The binder covered a surface of strands and flanking loops on the bacterial bifunctional N-acetylglucosamine-1-phosphate uridyltransferase/glucosamine-1-phosphate acetyltransferase, where valines, a methionine and aromatic rings lay among charged side chains. Nothing was measured: every structure and outcome here was a computed prediction.

Target sequence: MGADGKLGAFVEVKNSTIGTGTKVPHLTYVGDADIGEYSNIGASSVFVNYDGTSKRRTTVGSHVRTGSDTMFVAPVTIGDGAYTGAGTVVREDVPPGALAVSAGPQRNIENWVQRKRPGSPAAQASKRASEMACQQPTQPPDADQTP

Starting minibinder, 94 residues: GRFEEVLRVLRTVSTVIELLQYEKLTPRQRRLFNEAEEKLKNVDPDDASAVYALAKQYQKIMDEVGPYLGDFAEVMKRWIKHFKKEIEEYLRSQ

Modelled complex:
């Protein structure tokens, strides 16, 4: 990918610099950002360069790898060698070499489908899986029971 | 699904609006946004008619709140328009 312009399907770059070797694959808007060399910006990333009043800039270092669906809320600086987890909303500077994540620990709300969608095929599958697990304690529930 | 790319664009729009504009929306605009977001969460990504209707809802939302989002809104509106056209062509071929 080159230093400026469109770098893949549905990539738009405005008022930004993109260093040598940096990849911006697709579904990404790069606005008012300075990105270093040999970085990889995950698909469906958004550089949020407007705070409702004024444009703000984002700086991304070199050798940075961001996960898919990362949102950069300017102004923010991502240091060299940093990583982001998929779906991270970056609202604070990320030190060089750090991994930024913003989603909390996964929560499982147990028996949710049986409570919220009673009688649905998913609820019935969930109930069958729970009953089988009680009869066969050495096996996990069926993976197909999610809606 | 068949229309996963447009759905990703719509999710991006939702996130930006929630982050930057939701507190500034009128009660009617909040209802429009909340209804669209609920539909987006539950849409069958292979149901072309449903995806098309959803893209239309989001385009309407962007027409109303997009001026506060500058270049981002203009880019998203062009992308949504592109996908709407693709879905229309698909539906006519059925």
């Amino acid at each position: 990918m080159g230093a400026d312009g469109k770098l893949g399907a549905f990539v738009e770059v405005k008022n930004s610099t993109i260093g040598t070797g940096t990849k911006v694959p697709h579904l990404t808007y790069v606005g008012d950002a300075d990105i270093g060399e040999y970085s990889n910006i995950g698909a469906s990333s958004v550089f949020v360069n407007y705070d409702g009043t004024s444009k703000r800039r984002t700086t991304v270092g070199s050798h940075v790898r961001t996960g898919s669906d990362t949102m950069f809320v300017a102004p923010v600086t991502i240091g060299d060698g940093a990583y982001t987890g998929a779906g991270t909303v970056v609202r604070e500077d990320v030190p060089p070499g750090a991994l930024a994540v913003s989603a909390g620990p996964q929560r499982n709300i147990e028996n949710w489908v049986q409570r919220k969608r009673p009688g649905s095929p998913a609820a019935q599958a969930s109930k069958r899986a729970s009953e089988m697990a009680c009869q066969q304690p050495t096996q996990p529930p069926d993976a197909d029971q999610t809606p | 699904g068949r229309f996963e790319e447009v759905l990703r664009v719509l999710r991006t729009v939702s996130t930006v609006i929630e982050l930057l504009q939701y507190e500034k929306l009128t009660p009617r605009q909040r209802r429009l946004f909340n209804e669209a977001e609920e539909k987006l969460k539950n849409v069958d990504p292979d149901d072309a008619s449903a995806v098309y209707a959803l893209a239309k809802q989001y385009q309407k939302i962007m027409d109303e709140v997009g001026p506060y989002l500058g270049d981002f809104a203009e880019v998203m509106k062009r992308w949504i328009k592109h996908f709407k056209k693709e879905i229309e062509e698909y539906l006519r071929s059925q």

On the binder's helix 1, E5 and R8 lay against target L27, T12 against target V46 and T15 against target M71. On helix 4, F72 covered target Y29 and V46, W79 lay between target F10 and L27, and D71 and R78 formed salt bridges with target K55 and E12, respectively. Each candidate added mutations to the running best binder, initially this one.

T15K/L20V altered helix 1, where T15 met target M71 and L20 grazed target V48 and Y50. The binder was predicted to hold on more tightly than the start, and both mutations were kept. K15 retained target M71, while binder V16 and L19 gained target V46 and M71, respectively, suggesting a better-seated helix.

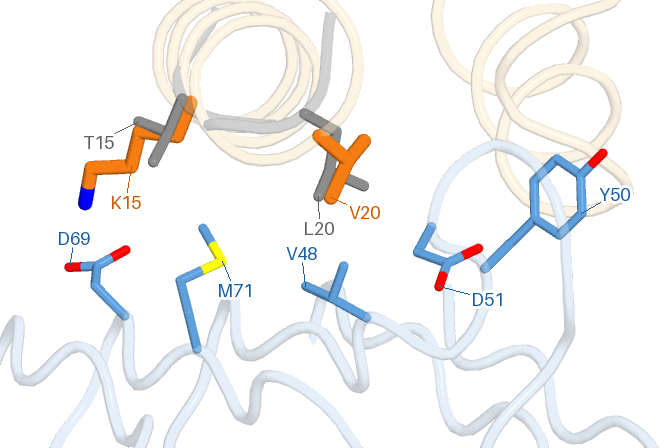
T15K/L20V near target V48, D51 and M71, with old side chains gray, new ones orange and target residues blue. Only one of the repeated predictions is pictured each time, with dashes for its possible hydrogen bonds; only those that persist from model to model count as bonds in the text.

Y68F/V75R changed a helix 3 tyrosine skimming target Y50 and G52, and a helix 4 valine against target E12 and Y29. Its modelled binding fell far below the running best, and it was dropped. No reliable complex emerged; arginine may have been too bulky there.

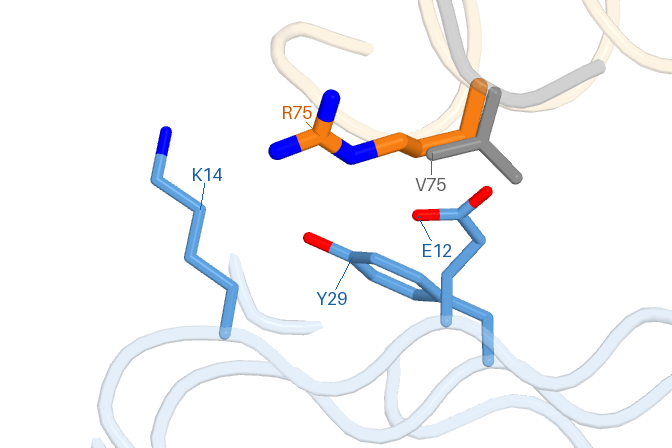
V75R beside target E12, K14 and Y29.

In E5D/Q21H/V75T, the replaced residues had touched target H26 and L27, G52 (faintly), and E12 and Y29, respectively. Predicted engagement intensified, making this the running best. D5 lost the hydrogen bond to target H26 and T75 kept valine's partners, while H21 reached target D51 and V20 reached target V48. The added packing plausibly helped.

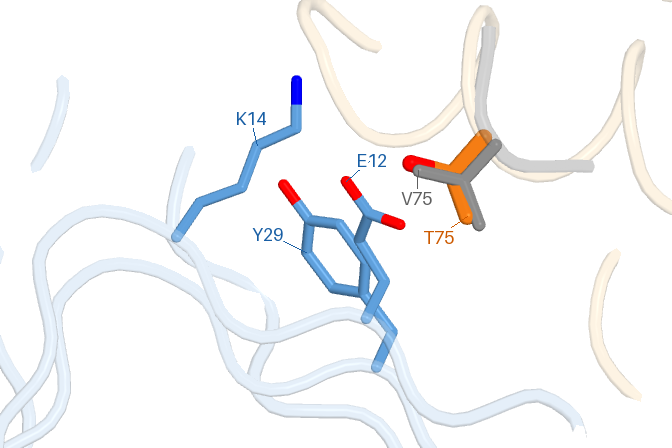
V75T among target E12, K14 and Y29.

R8N/K24V/F72K replaced an arginine on target L27, a helix 1 lysine hydrogen-bonded to the target's D51 backbone, and the ring over target Y29 and V46. The computed hold was far looser, and the candidate was discarded. The binder could not be placed with confidence, perhaps because burying lysine at 72 was costly.

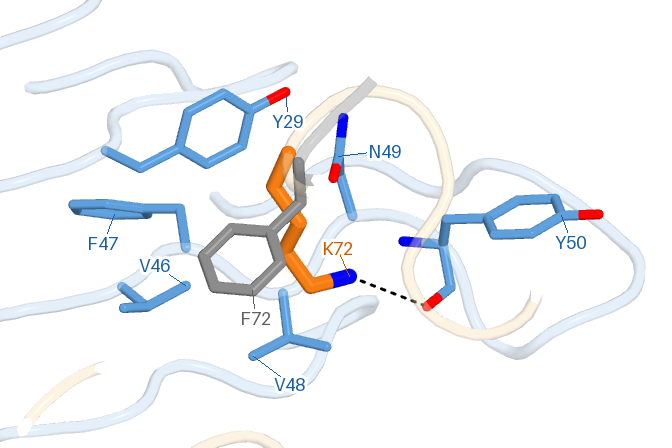
F72K facing target Y29, V46 and V48.

Y68L/L69M changed helix 3 residues that brushed the target loop carrying Y50 and G52. Predicted binding outperformed the running best, and both mutations stayed. L68 made a backbone-to-backbone hydrogen bond with target G52, and distant binder R8 gained a salt bridge to target D69, hinting at a shift in overall fit.

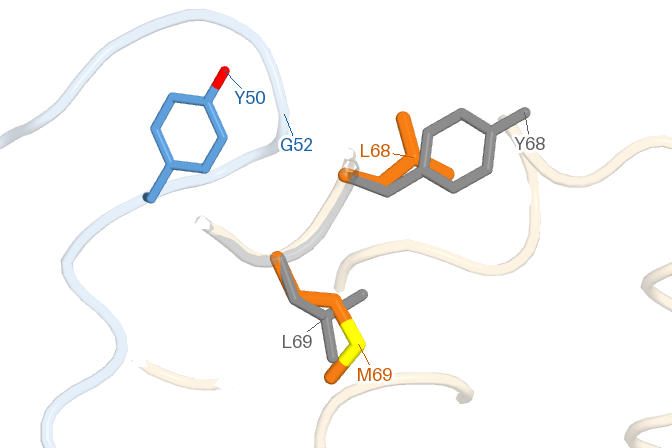
Y68L/L69M by target Y50 and G52.

Before D5N/R8H/F72V, D5 met target L27, R8 met target L27, S44 and D69, and F72 covered target Y29 and V46. Modelled engagement faded, so the running best stood. H8 hydrogen-bonded to target S44 and D69 without the salt bridge, N5 hardly reached target L27, and V72 kept its partners. Thinner packing along helix 1 may have outweighed new polar contacts on helix 4.

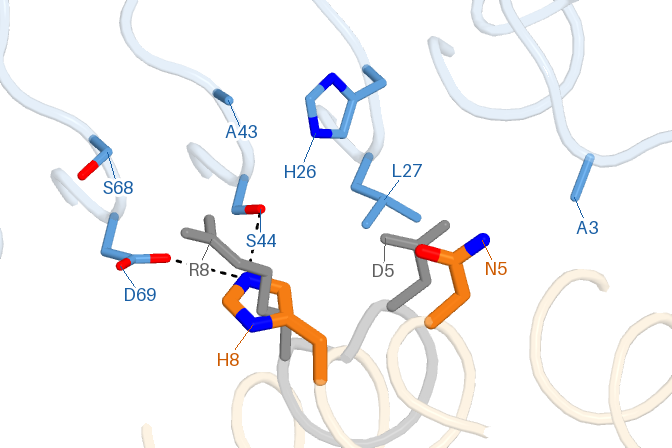
D5N and R8H near target L27, S44 and D69.

D71L/F72Y/R78F exchanged the helix 4 residues paired with target K55 and E12, plus the ring on target Y29 and V46. The binder was expected to hold far more loosely and was set aside. Its placement was uncertain; removing the charges or adding a hydroxyl could have been responsible.

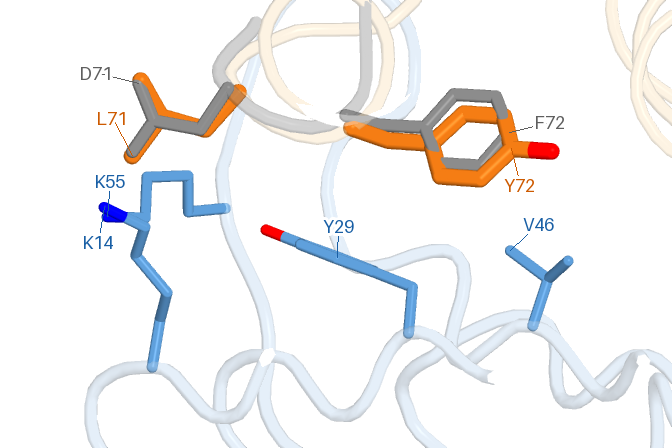
D71L and F72Y near target Y29, V46 and K55.

V20L/K24R/D71N acted where V20 touched target V48, D51 and V73, K24 hydrogen-bonded to target D51 and T53, and D71 paired with target K55. Computed binding greatly underperformed the running best, which remained. L20 lost target D51, R24 lost target T53, and neutral N71 lost the salt bridge. Binder V16 also shed contacts, possibly because leucine propped the helix away.

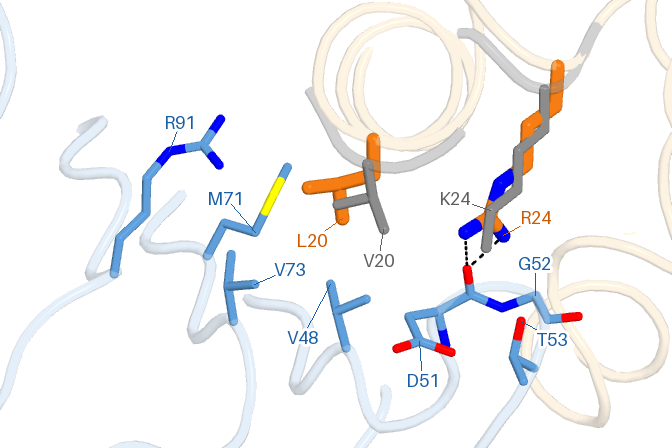
V20L and K24R near target V48, D51 and T53.

V20I/R78E changed that same valine and the arginine paired with target E12. Predicted engagement remained about steady, and neither mutation was adopted. I20 preserved valine's contacts while E78 made no lasting ones, suggesting that this salt bridge was dispensable.

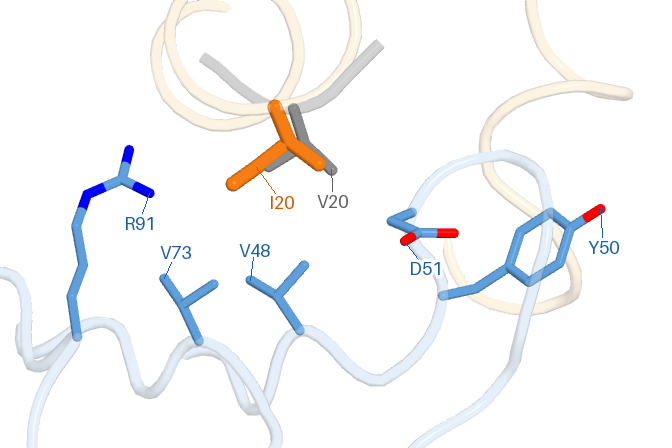
V20I against target V48, D51 and V73.

K15G/V16T/L19F altered the helix 1 residues around target M71, with V16 also on target V46 and V48. The modelled grip was much looser, and the candidate was rejected. G15 lost hydrogen bonds to the target backbone at D69 and G87, T16 kept only target V48, and F19 left target M71. Uncovering that methionine probably hurt.

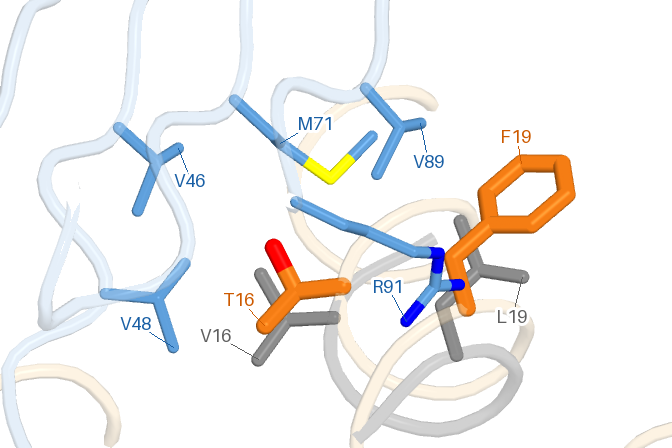
V16T and L19F near target V46, M71 and V89.

K24R/D71E revisited the lysine on target D51 and T53 and the aspartate on target K14 and K55. Predicted binding paralleled the running best, which was retained. R24 kept the backbone bond to target D51, and E71 kept the salt bridge, so like-for-like charges seemed tolerated.

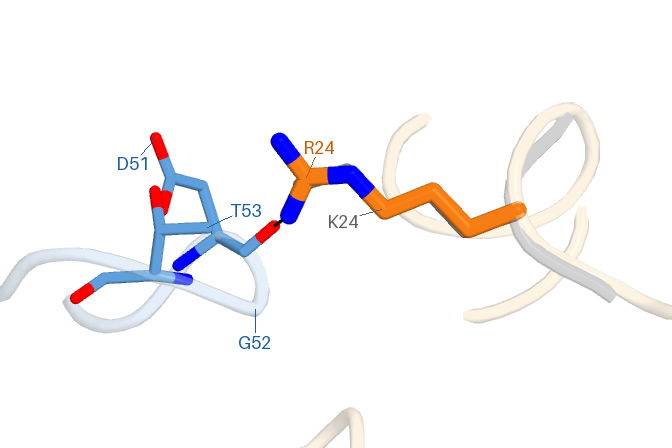
K24R beside target D51, G52 and T53.

G70A/D71N/F83I replaced a loop glycine grazing target Y50, the partner of target K55, and a helix 4 ring on target F10 and L27. Computed engagement faded sharply, and nothing was kept. A70 settled against target Y50, but I83 lost target L27 and N71 lost the salt bridge, again implicating that charge without isolating it.

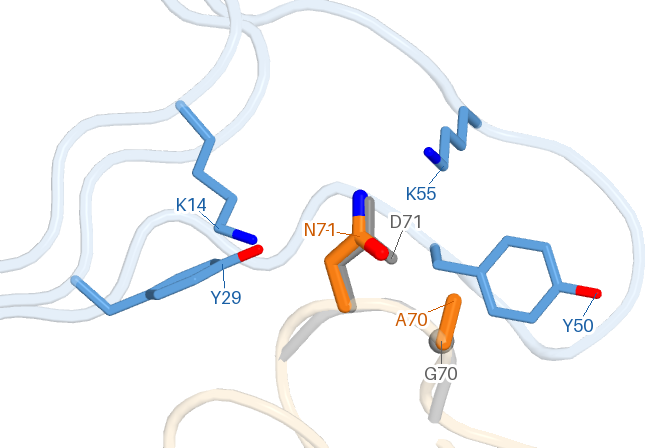
G70A and D71N near target Y50 and K55, with the old binder overlaid on the new pose.

In L19V/Q59Y/E86R, only L19 had steadily touched the target, at M71, V89 and R91; Q59 sat on helix 3 and E86 on helix 4. The binder was predicted to hold more tightly and became the running best. V19 kept just target M71, and Y59 and R86 made no lasting contact, so the contacts did not explain the gain.

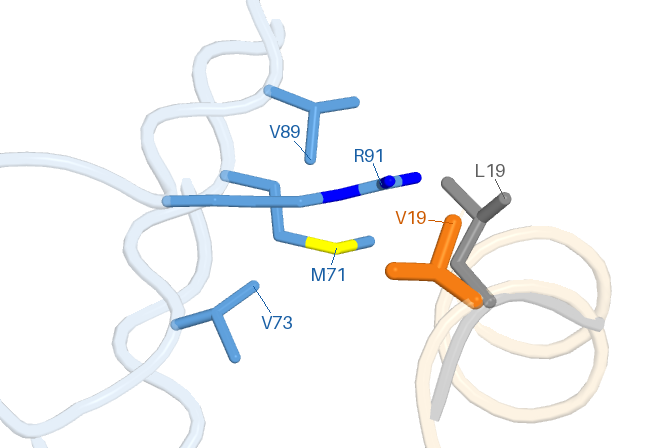
L19V near target M71, V89 and R91, with the old binder overlaid on the new pose.

V16N/R78N replaced the valine on target V46, V48 and M71 and the arginine on target E12. Modelled binding fell far short of the running best, and the pair was dropped. N16 retained only target M71, and N78 disengaged. Since losing that salt bridge had been tolerated earlier, polarity at 16 was the likelier cause.

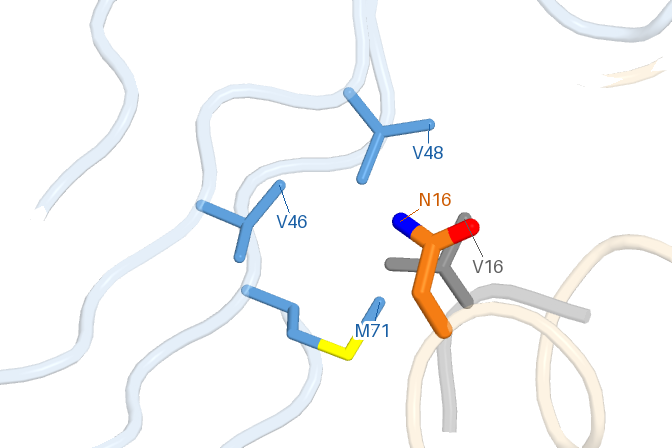
V16N facing target V46, V48 and M71.

V20A/D71Y/F83Y changed residues on target V48, D51 and V73, on target K14 and K55, and on target F10. Predicted engagement weakened, leaving the running best in place. Y83 kept target F10, and Y71 traded the salt bridge for contacts with target E12 and Y29. A20 scarcely reached the surface, probably being too small.

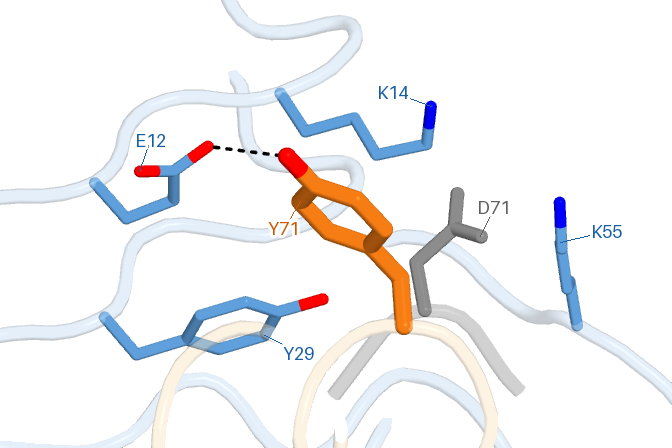
D71Y among target E12, Y29 and K55.

V16I/W79D/R86K altered the valine on target V46, V48 and M71, the tryptophan spanning target F10, V11, L27 and T28, and an arginine without a steady partner. The computed hold was far looser, and the candidate was abandoned. No dependable arrangement appeared; swapping a broad ring for a small acid was the likeliest cause.

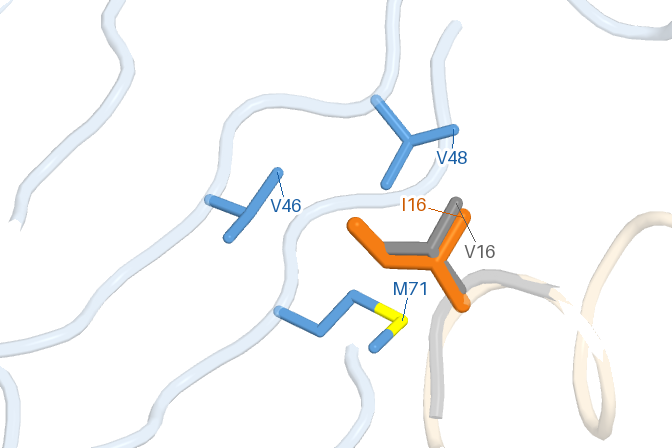
V16I beside target V46, V48 and M71.

In G1S/K60R/H82E, terminal G1 and helix 3's K60 had no steady target contact, while helix 4's H82 rested on target F10. Predicted binding outperformed the running best, and all were carried forward. E82 stayed on target F10, binder R86 joined it, and W79 regained target E12. An attraction between binder E82 and R86, a turn apart, may have steadied the helix.

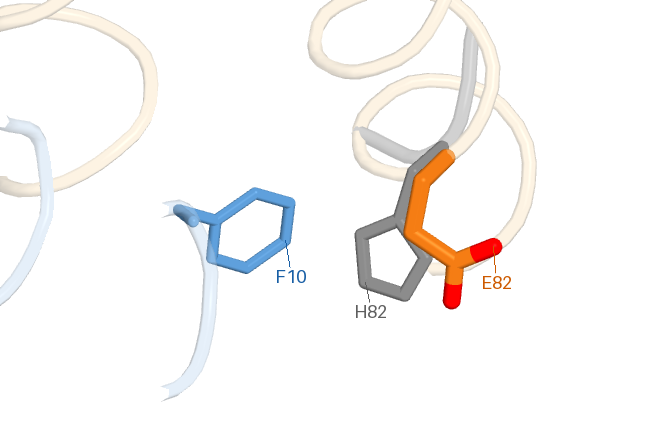
H82E next to target F10.

D5L/K24T replaced the aspartate on target L27 and the lysine bonded to the target's D51 backbone. Modelled engagement faded, and neither was kept. L5 still met target L27, but T24 lost the hydrogen bond, presumably for lack of reach.

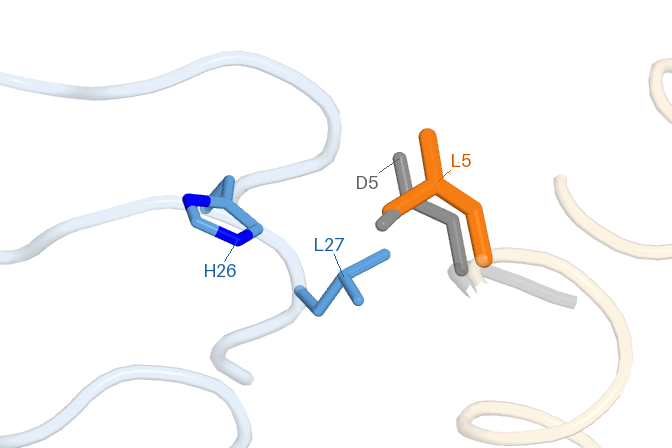
D5L near target H26 and L27.

The overall best came from G1S/K60R/H82E and also carried E5D, T15K, L19V, L20V, Q21H, Q59Y, Y68L, L69M, V75T and E86R. Its interface was confidently modelled, and its predicted binding far exceeded the start's.

Final sequence: SRFEDVLRVLRTVSKVIEVVHYEKLTPRQRRLFNEAEEKLKNVDPDDASAVYALAKQYYRIMDEVGPLMGDFAETMKRWIKEFKKRIEEYLRSQ

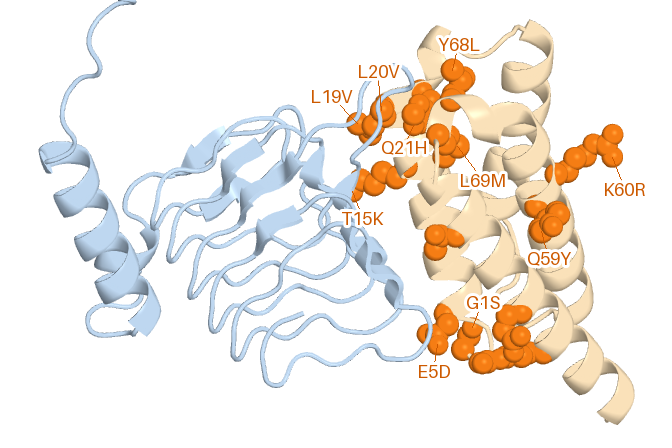
The final complex, with the target pale blue, the binder pale orange and side chains that differ from the start as orange spheres.

The predictions favored a nonpolar center with polar anchors around it. On binder helix 1, that meant valines at 16, 19 and 20 over target V46, V48, M71 and V73, with isoleucine tolerated at 20. Around them, R8 reached target S44 and D69, and long basic side chains at 15 and 24 bonded to the target backbone. Helix 3 met target G52 through the backbone of L68. Helix 4 fared best with F72 on target Y29 and V46, W79 and F83 around target F10, a compact residue at 75, and an acid at 71 facing target K55; R78 appeared replaceable.

The predictions disfavored candidates that made binder position 16 polar, put alanine or leucine at 20, shortened 8 or 24, neutralized 71, or replaced F72 or W79. Because mutations always came in groups, each of these preferences remained an inference.